Substitutions in an antibody Fv modelled against a bacterial AHH domain-containing protein

Target, AHH domain-containing protein: MGIKSGSKAGIKSGTTTKPNQVHHYATNKSKTYTPQLEEIANRYGLDLDDAWNKDLLPHQGRHPNAYHEYVLDSMKQFDNIAQGDKDIFLKLFDNLKNNVKSNPDMLYKDYWK

Starting Fv, with heavy chain (HC) and light chain (LC) each numbered sequentially: VH: EVHLVESGGALVKPGGSLKLSCAASGFTFSEYAMSWVRQTPDKRLEWVATINWNGGSTYYPDSVKGQFTISRDNAKNTLYLQMSSLKSEDTAMYYCSIKEGGGLKYWGQGTSVTVSS VL: DVLMTQTPLSLPVSLGDQASISCKSSQSLEQFFGLTLLEWYLQKPGQSPKLLVYKVSNRASGVPDRFSGSGSGTDFTLKISRVEAEDLGTYYCFQIGINDRAFGGGTKLEIK

Co-folded model of the target and the binder:
């Protein structure tokens, strides 16, 4: 019986055996995605290596292109809404971070099939 | 203490041009997006431009796109609005403003633009 | 474009009354992830507008708790539980959307 506040079953992959490692939500390690993510982040004076883009999460290995596309497409949409307003961009990005934390299987290929 | 002071408002004829300035102090100007908002004589408020922290991106409503140009000089802590092809509908008090905490928290006192034939 | 309609245009009150101001949009203001960017401003006579509420219901710093914002979708309300003299002036709602940012037409709160 779960007594965790407000949570439903199926969002607890954080109980796996995977080690906690720093996760960059917008990747800083992709020749394909990182330049595009940096271009958007730079419009708001944000660096991908700063705390806004990182959490310690239970995860391991490379993440699929579909995940990186999800982040890039999301950041493009956030940019359209925020129109240079850093506070709005960061609030939208925080919601993306929460979505990934609640659905950690998004970091792996089988989620996207 | 955040201070925003607009200047450059004037009486101009239709078709004329005018450049407004907003001098900023009391915060790190180069870290914030800035906006211009105008208030027409009937007291309606209209957003007219936003510029990002380094001036690399600018945003306008369709009503002034191509007519107004927002710019900034971070070395001088100054925001600008270049207005061209002015019409009587552009008569307004022009405010510069800065977002903090989710909204336009700080506003200047405004500078008055009157476009009259 | 999103049209913002405020009612009433003028709201006469006595000090101590509850006041309620409506803001309606022509389209839902809900963004991605359920975010709704709707703000309320007060402009006192002879002054610049001041932020009261952002994100529908969040009071700006220094705003008294007698102000409360609520609503969703297309319908939004600002309530003042006990009107004080410093609350008099014109109230504006403001929406931030994907392609549009627009103020409502204003509601003047004044003494009966």

Nothing was measured in the laboratory; all structures and effects are computational predictions.

(1) Under HC G101->N/LC F32->W, predicted binding to the target was essentially unaffected. In CDR-H3, HC N101 kept the glycine's backbone hydrogen bond to target D87, a bond that needs no particular side chain. In CDR-L1, LC F32 had rested against target Q77 and I81. The larger tryptophan lay along S74, Q77 and F78 and hydrogen-bonded to Q77, but gave up I81. The starting design remained the incumbent.

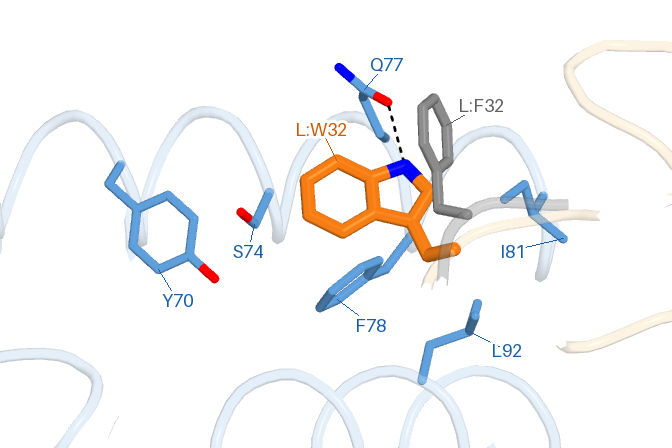
LC F32->W near target S74, Q77, F78 and I81, with the old side chain in gray, the new one in orange and target residues in blue. In every panel, a dashed line is a polar contact in that particular model; the text follows the consensus of the predictions, so the two can differ.

(2) LC I98->V left the Fv an equally good binder in the prediction. Valine, one carbon shorter, preserved the hydrophobic contact of this CDR-L3 position with target I81. Elsewhere, HC Y59 gained a hydrogen bond to target D79 and HC W47 met target Q83, while LC I96 lost target I88. These shifts brought no net benefit, and the substitution was not kept.

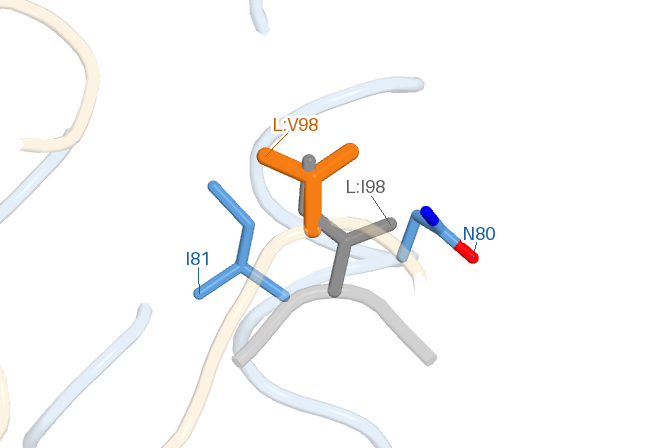
LC I98->V beside target N80 and I81.

(3) With HC Y59->R/LC K55->R, predicted affinity decreased greatly relative to the incumbent. HC Y59, in CDR-H2, had covered target loop residues Q83 and G84 and hydrogen-bonded to the G84 backbone. LC K55, in CDR-L2, had lain against target K91. The mutant could not be placed reliably, so its contacts were unknown. Exchanging a rigid ring for a flexible, charged chain was the more drastic change, but neither substitution was isolated, and both were discarded.

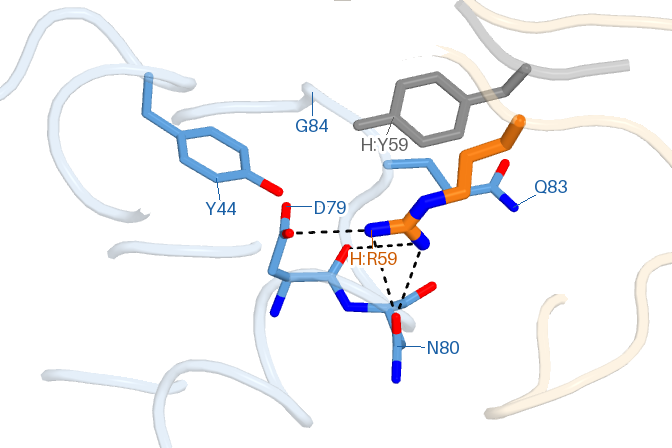
HC Y59->R near target D79, Q83 and G84.

(4) Provided HC W53->M/LC I98->V was present, the Fv's grip on the target was predicted to hold about steady. HC W53, in CDR-H2, had hydrogen-bonded to the backbone of target N42 and R43 and leaned on Y44 and G45. Methionine kept only the Y44 contact, while LC V98 still met target I81. As the valine alone had been neutral, the tryptophan's hydrogen bonds appeared dispensable. The incumbent was unchanged.

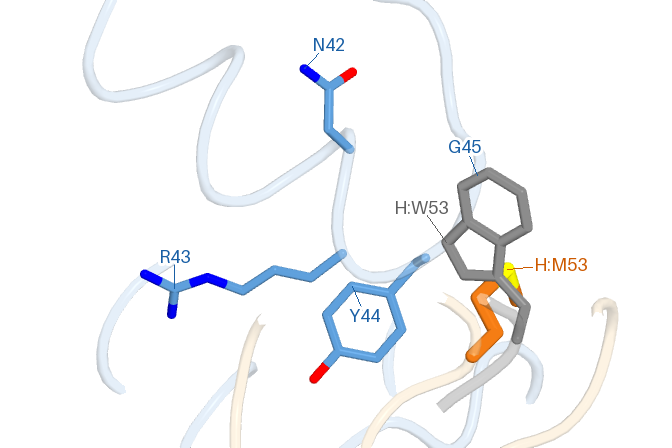
HC W53->M beside target N42, R43, Y44 and G45.

(5) The change LC F32->W/LC I96->V loosened the predicted hold on the target. LC F32 had contacted target Q77 and I81, and LC I96, in CDR-L3, had contacted target I88. No dependable model of the complex emerged, leaving the loss without a structural explanation. The tryptophan had been tolerated in mutant 1, which suggested that the valine or this particular pairing was responsible. Neither was retained.

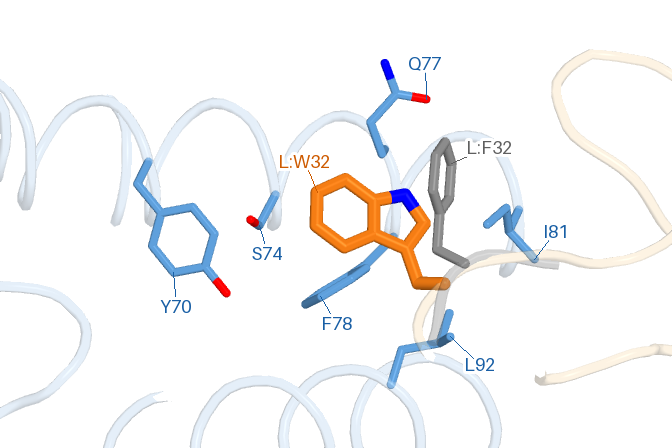
LC F32->W near target Q77, F78 and I81.

(6) Under HC G101->N/LC L29->S, predicted binding was better. The substituted residues did not directly explain this: HC N101 only grazed target D87, to which the glycine had hydrogen-bonded, and LC position 29, in CDR-L1, made no lasting target contact before or after. Instead, the interface rearranged. HC Y59 gained a hydrogen bond to target D79, and LC F33 reached target Y70 and S74, while LC Q31, K55 and I96 lost their contacts with target I81, K91 and I88, respectively. An indirect effect on loop shape was plausible, though it could not be assigned to either substitution. This mutant became the incumbent.

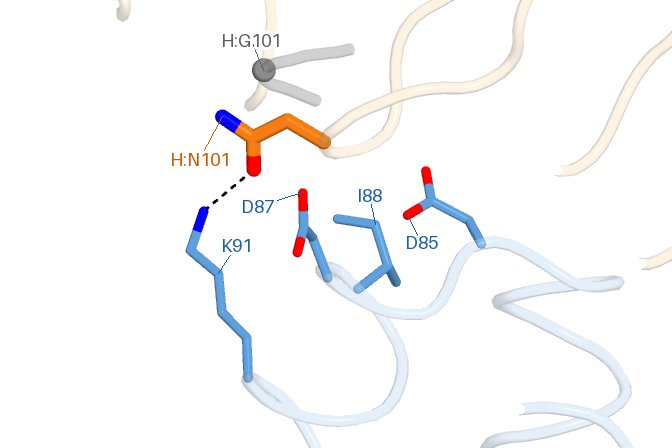
HC G101->N near target D85, D87 and I88, with the old binder superposed on the new pose.

(7) HC N52->T/HC E100->L left the Fv a far weaker predicted binder. HC N52, in CDR-H2, had hydrogen-bonded to the backbone of target R43, whereas the shorter, branched threonine merely brushed R43 and G84. In CDR-H3, glutamate and leucine alike had only marginal contact with target D85 and D87. The lost hydrogen bond was the visible difference, although an effect of the leucine on its own loop could not be excluded. The pair was rejected.

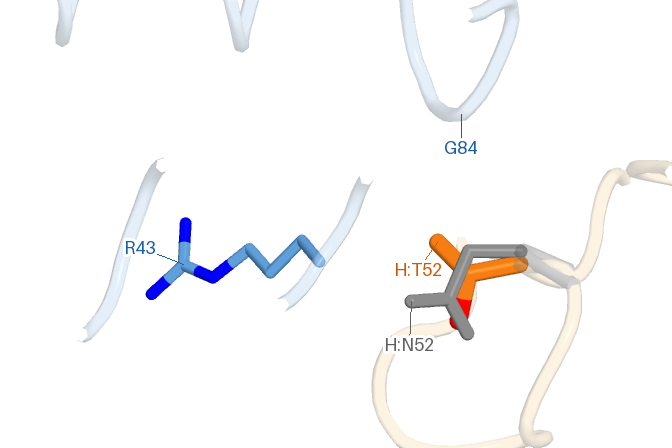
HC N52->T beside target R43 and G84.

(8) In mutant LC L37->S, computed affinity decreased relative to the incumbent. The CDR-L1 leucine had packed against target I88, whereas the small, polar serine made no persistent contact. LC F32 also lost target I81, and LC F33 shifted from target Y70 and S74 to I81 and L92. The leucine therefore seemed both to cover a hydrophobic surface and to help position its loop, and it was restored.

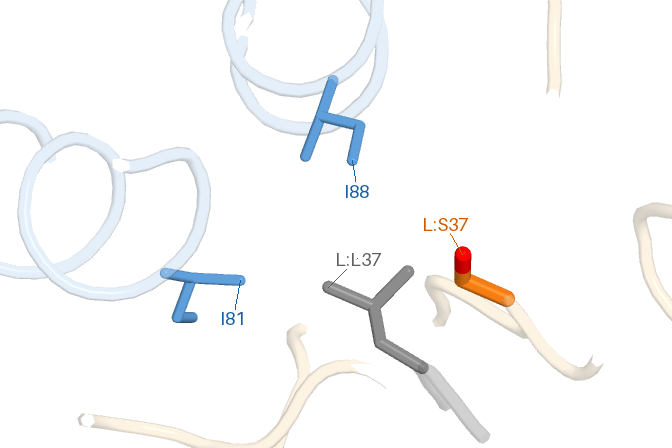
LC L37->S near target I81 and I88.

(9) Provided LC R101->T was present, the modelled grip stayed about the same. The CDR-L3 arginine had hydrogen-bonded to the backbone of target N80 and I81, and had both bonded to and lain against Q83. Threonine scarcely reached Q83, while HC N101 gained contact with target D87. The arginine's bonds apparently added little, perhaps because water could satisfy the same polar groups. The incumbent stood.

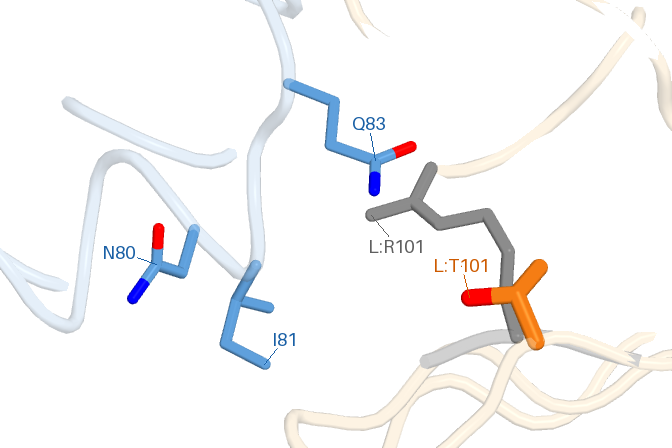
LC R101->T beside target N80, I81 and Q83.

(10) The change HC Y59->S made the predicted hold far looser. In the incumbent, the tyrosine hydrogen-bonded to target D79 and rested on Q83. The mutant gave no trustworthy binding arrangement. Serine retained a hydroxyl but presumably lacked both the reach to deliver it and the ring to cover Q83. This single substitution, which was discarded, showed that altering position 59 alone could cause a loss like that of mutant 3.

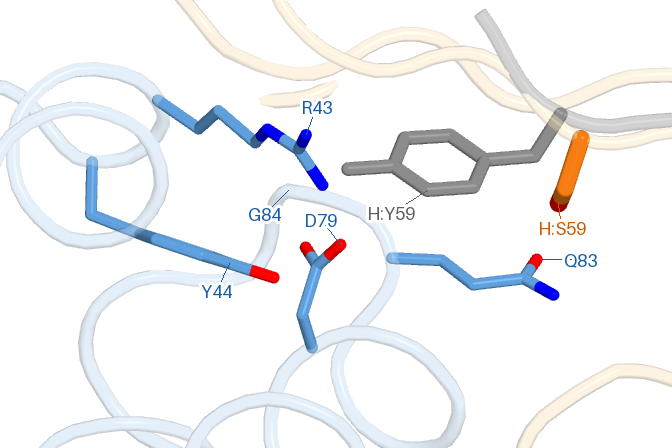
HC Y59->S near target D79, Q83 and G84, with the mutant superposed on the earlier design's pose.

(11) Under LC R101->L, predicted binding was largely unaffected. Leucine gave up the arginine's hydrogen bonds to target N80, I81 and Q83 and only skimmed Q83. HC T50 gained a hydrogen bond to that glutamine and HC K99 moved onto it from target D85, possibly compensating. LC F33 also exchanged target Y70 and S74 for I81. The position thus accepted both a small polar and a hydrophobic replacement, but without a gain the arginine stayed.

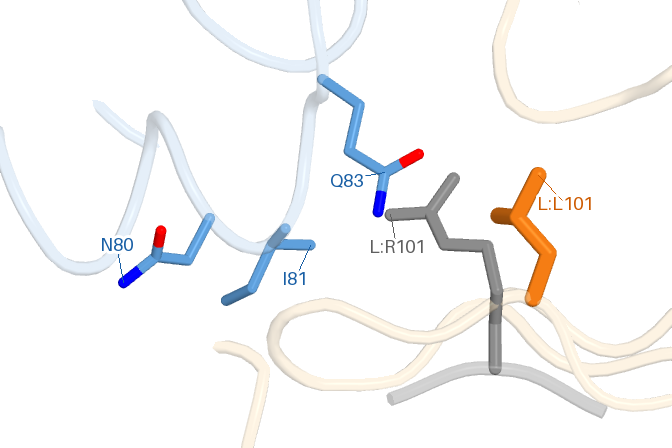
LC R101->L beside target N80, I81 and Q83.

(12) LC I98->V left the Fv a stronger predicted binder. Valine contacted target I81 as isoleucine had, while HC N101 settled against target D87 and HC K99 lost its packing with target D85. These contacts did not clearly account for the gain. The same substitution had been neutral in mutant 2, so the smaller side chain may have suited the interface only as rearranged in mutant 6. It was carried into the new incumbent.

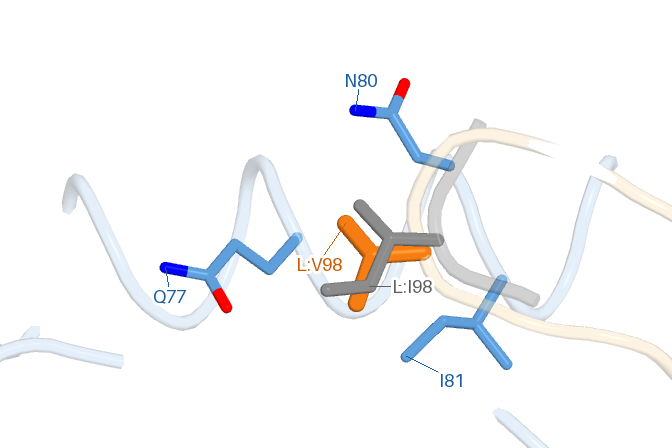
LC I98->V beside target Q77, N80 and I81.

(13) With LC V98->S/LC R101->Y, predicted affinity fell below that of the incumbent. Serine lost the valine's packing against target I81, keeping only a faint touch on N80 and I81. Tyrosine preserved the arginine's hydrogen bond to the I81 backbone and its packing with target Q83, but not its bonds to N80 or Q83. Given the earlier tolerance at LC position 101, loss of hydrophobic contact at position 98 was the likelier cause, though it was not isolated. Both were dropped.

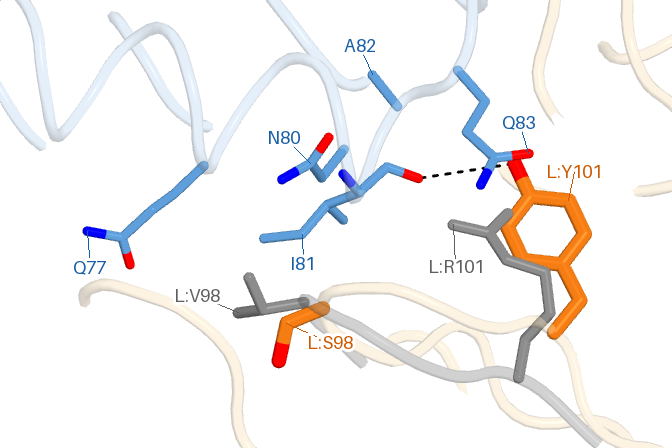
LC V98->S/LC R101->Y near target N80, I81 and Q83.

(14) Provided HC W53->Y was present, the hold on the target was predicted to tighten. Tyrosine retained the tryptophan's hydrogen bond to the backbone of target N42 and its contacts with Y44 and G45, and it packed against R43 instead of bonding to its backbone. The narrower ring may have fitted this helix end more closely while covering more of it than the methionine of mutant 4. This mutant became the incumbent.

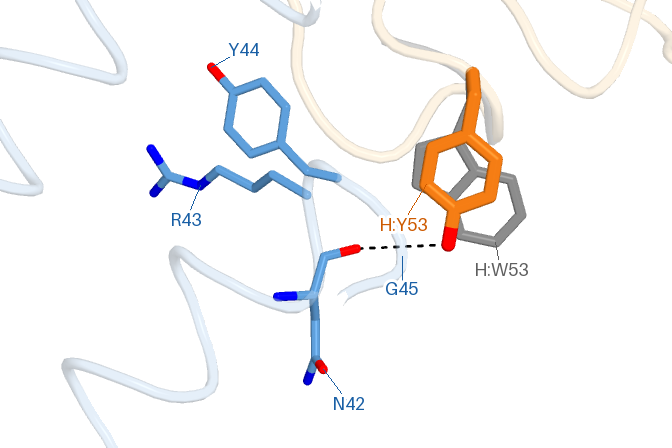
HC W53->Y beside target N42, R43, Y44 and G45.

(15) The change HC Y59->N/LC R101->I loosened the computed hold greatly. Asparagine still met target Q83 but lost the tyrosine's packing and hydrogen bond with D79. Isoleucine also met Q83, without any of the arginine's hydrogen bonds. In addition, HC W47 lost target Q83 and LC V98 lost target Q77. Mutants 9 to 11 pointed to the missing tyrosine as the probable main cause, although the substitutions were not separated here. Neither was kept.

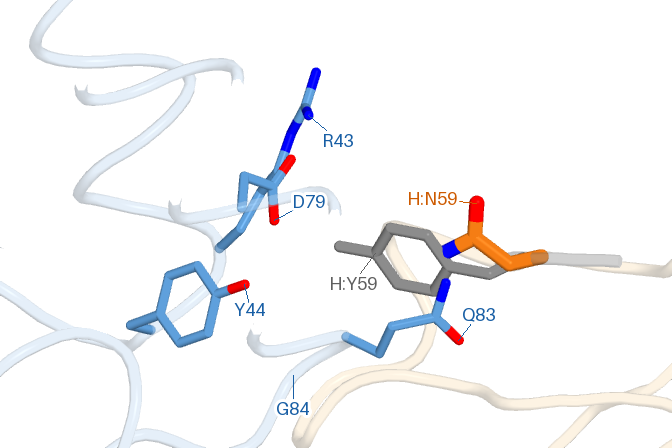
HC Y59->N near target D79, Q83 and G84.

(16) Under LC F33->L/LC G97->N, predicted binding was about the same. In CDR-L1, leucine kept the phenylalanine's contacts with target F78, N95 and L96 and its backbone hydrogen bond to N95, but no longer reached Y70 or S74. In CDR-L3, asparagine had only glancing contact with target I81, as glycine had. The retained contacts appeared sufficient, but the pair did not displace the incumbent.

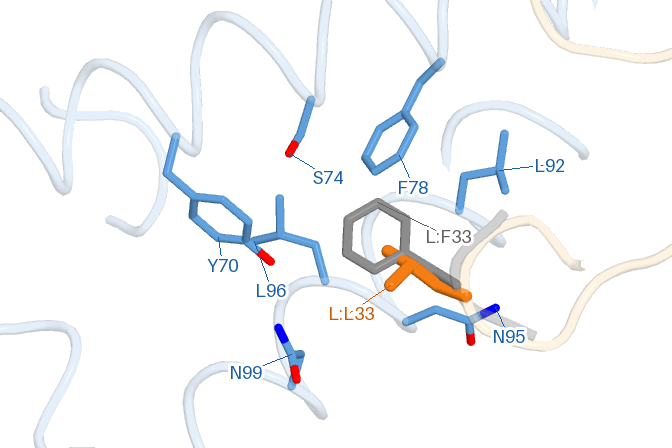
LC F33->L among target Y70, S74, F78, N95 and L96.

The best design overall was mutant 14, which carried HC W53->Y/HC G101->N/LC L29->S/LC I98->V. Its interface was modelled with confidence, and it was predicted to bind far better than the starting Fv.

Final design: VH: EVHLVESGGALVKPGGSLKLSCAASGFTFSEYAMSWVRQTPDKRLEWVATINYNGGSTYYPDSVKGQFTISRDNAKNTLYLQMSSLKSEDTAMYYCSIKENGGLKYWGQGTSVTVSS VL: DVLMTQTPLSLPVSLGDQASISCKSSQSSEQFFGLTLLEWYLQKPGQSPKLLVYKVSNRASGVPDRFSGSGSGTDFTLKISRVEAEDLGTYYCFQIGVNDRAFGGGTKLEIK

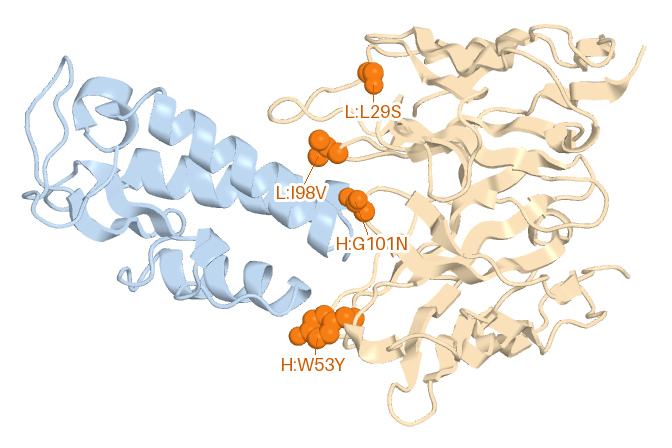
The whole final complex, with the target in pale blue, the binder in pale orange and side chains differing from the start as orange spheres.

The predictions favored a heavy chain that anchored the target's polar features. The clearest preference was for tyrosine at HC 59, spanning target D79 and Q83. Tyrosine also did best at HC 53, against target N42 to G45, and, less certainly, asparagine was preferred at HC 52 for its bond to the R43 backbone. The CDR-H3 backbone at HC N101 and G102 bonded to target D85. The favored HC N101 and LC S29 were adopted together, and their separate contributions remained unknown.

From the light chain, the predictions favored hydrophobic side chains over the target's helical surface: leucine at LC 37 against I88, valine at LC 98 against I81, and phenylalanine or leucine at LC 33 against F78 and L96. LC F32, L35 and I96 completed this patch, whereas LC 101 tolerated losing its hydrogen bonds. The changes to avoid, by these predictions, were replacing the ring at HC 59, placing serine at LC 37 or probably LC 98, and the pairs HC N52->T/HC E100->L and LC F32->W/LC I96->V.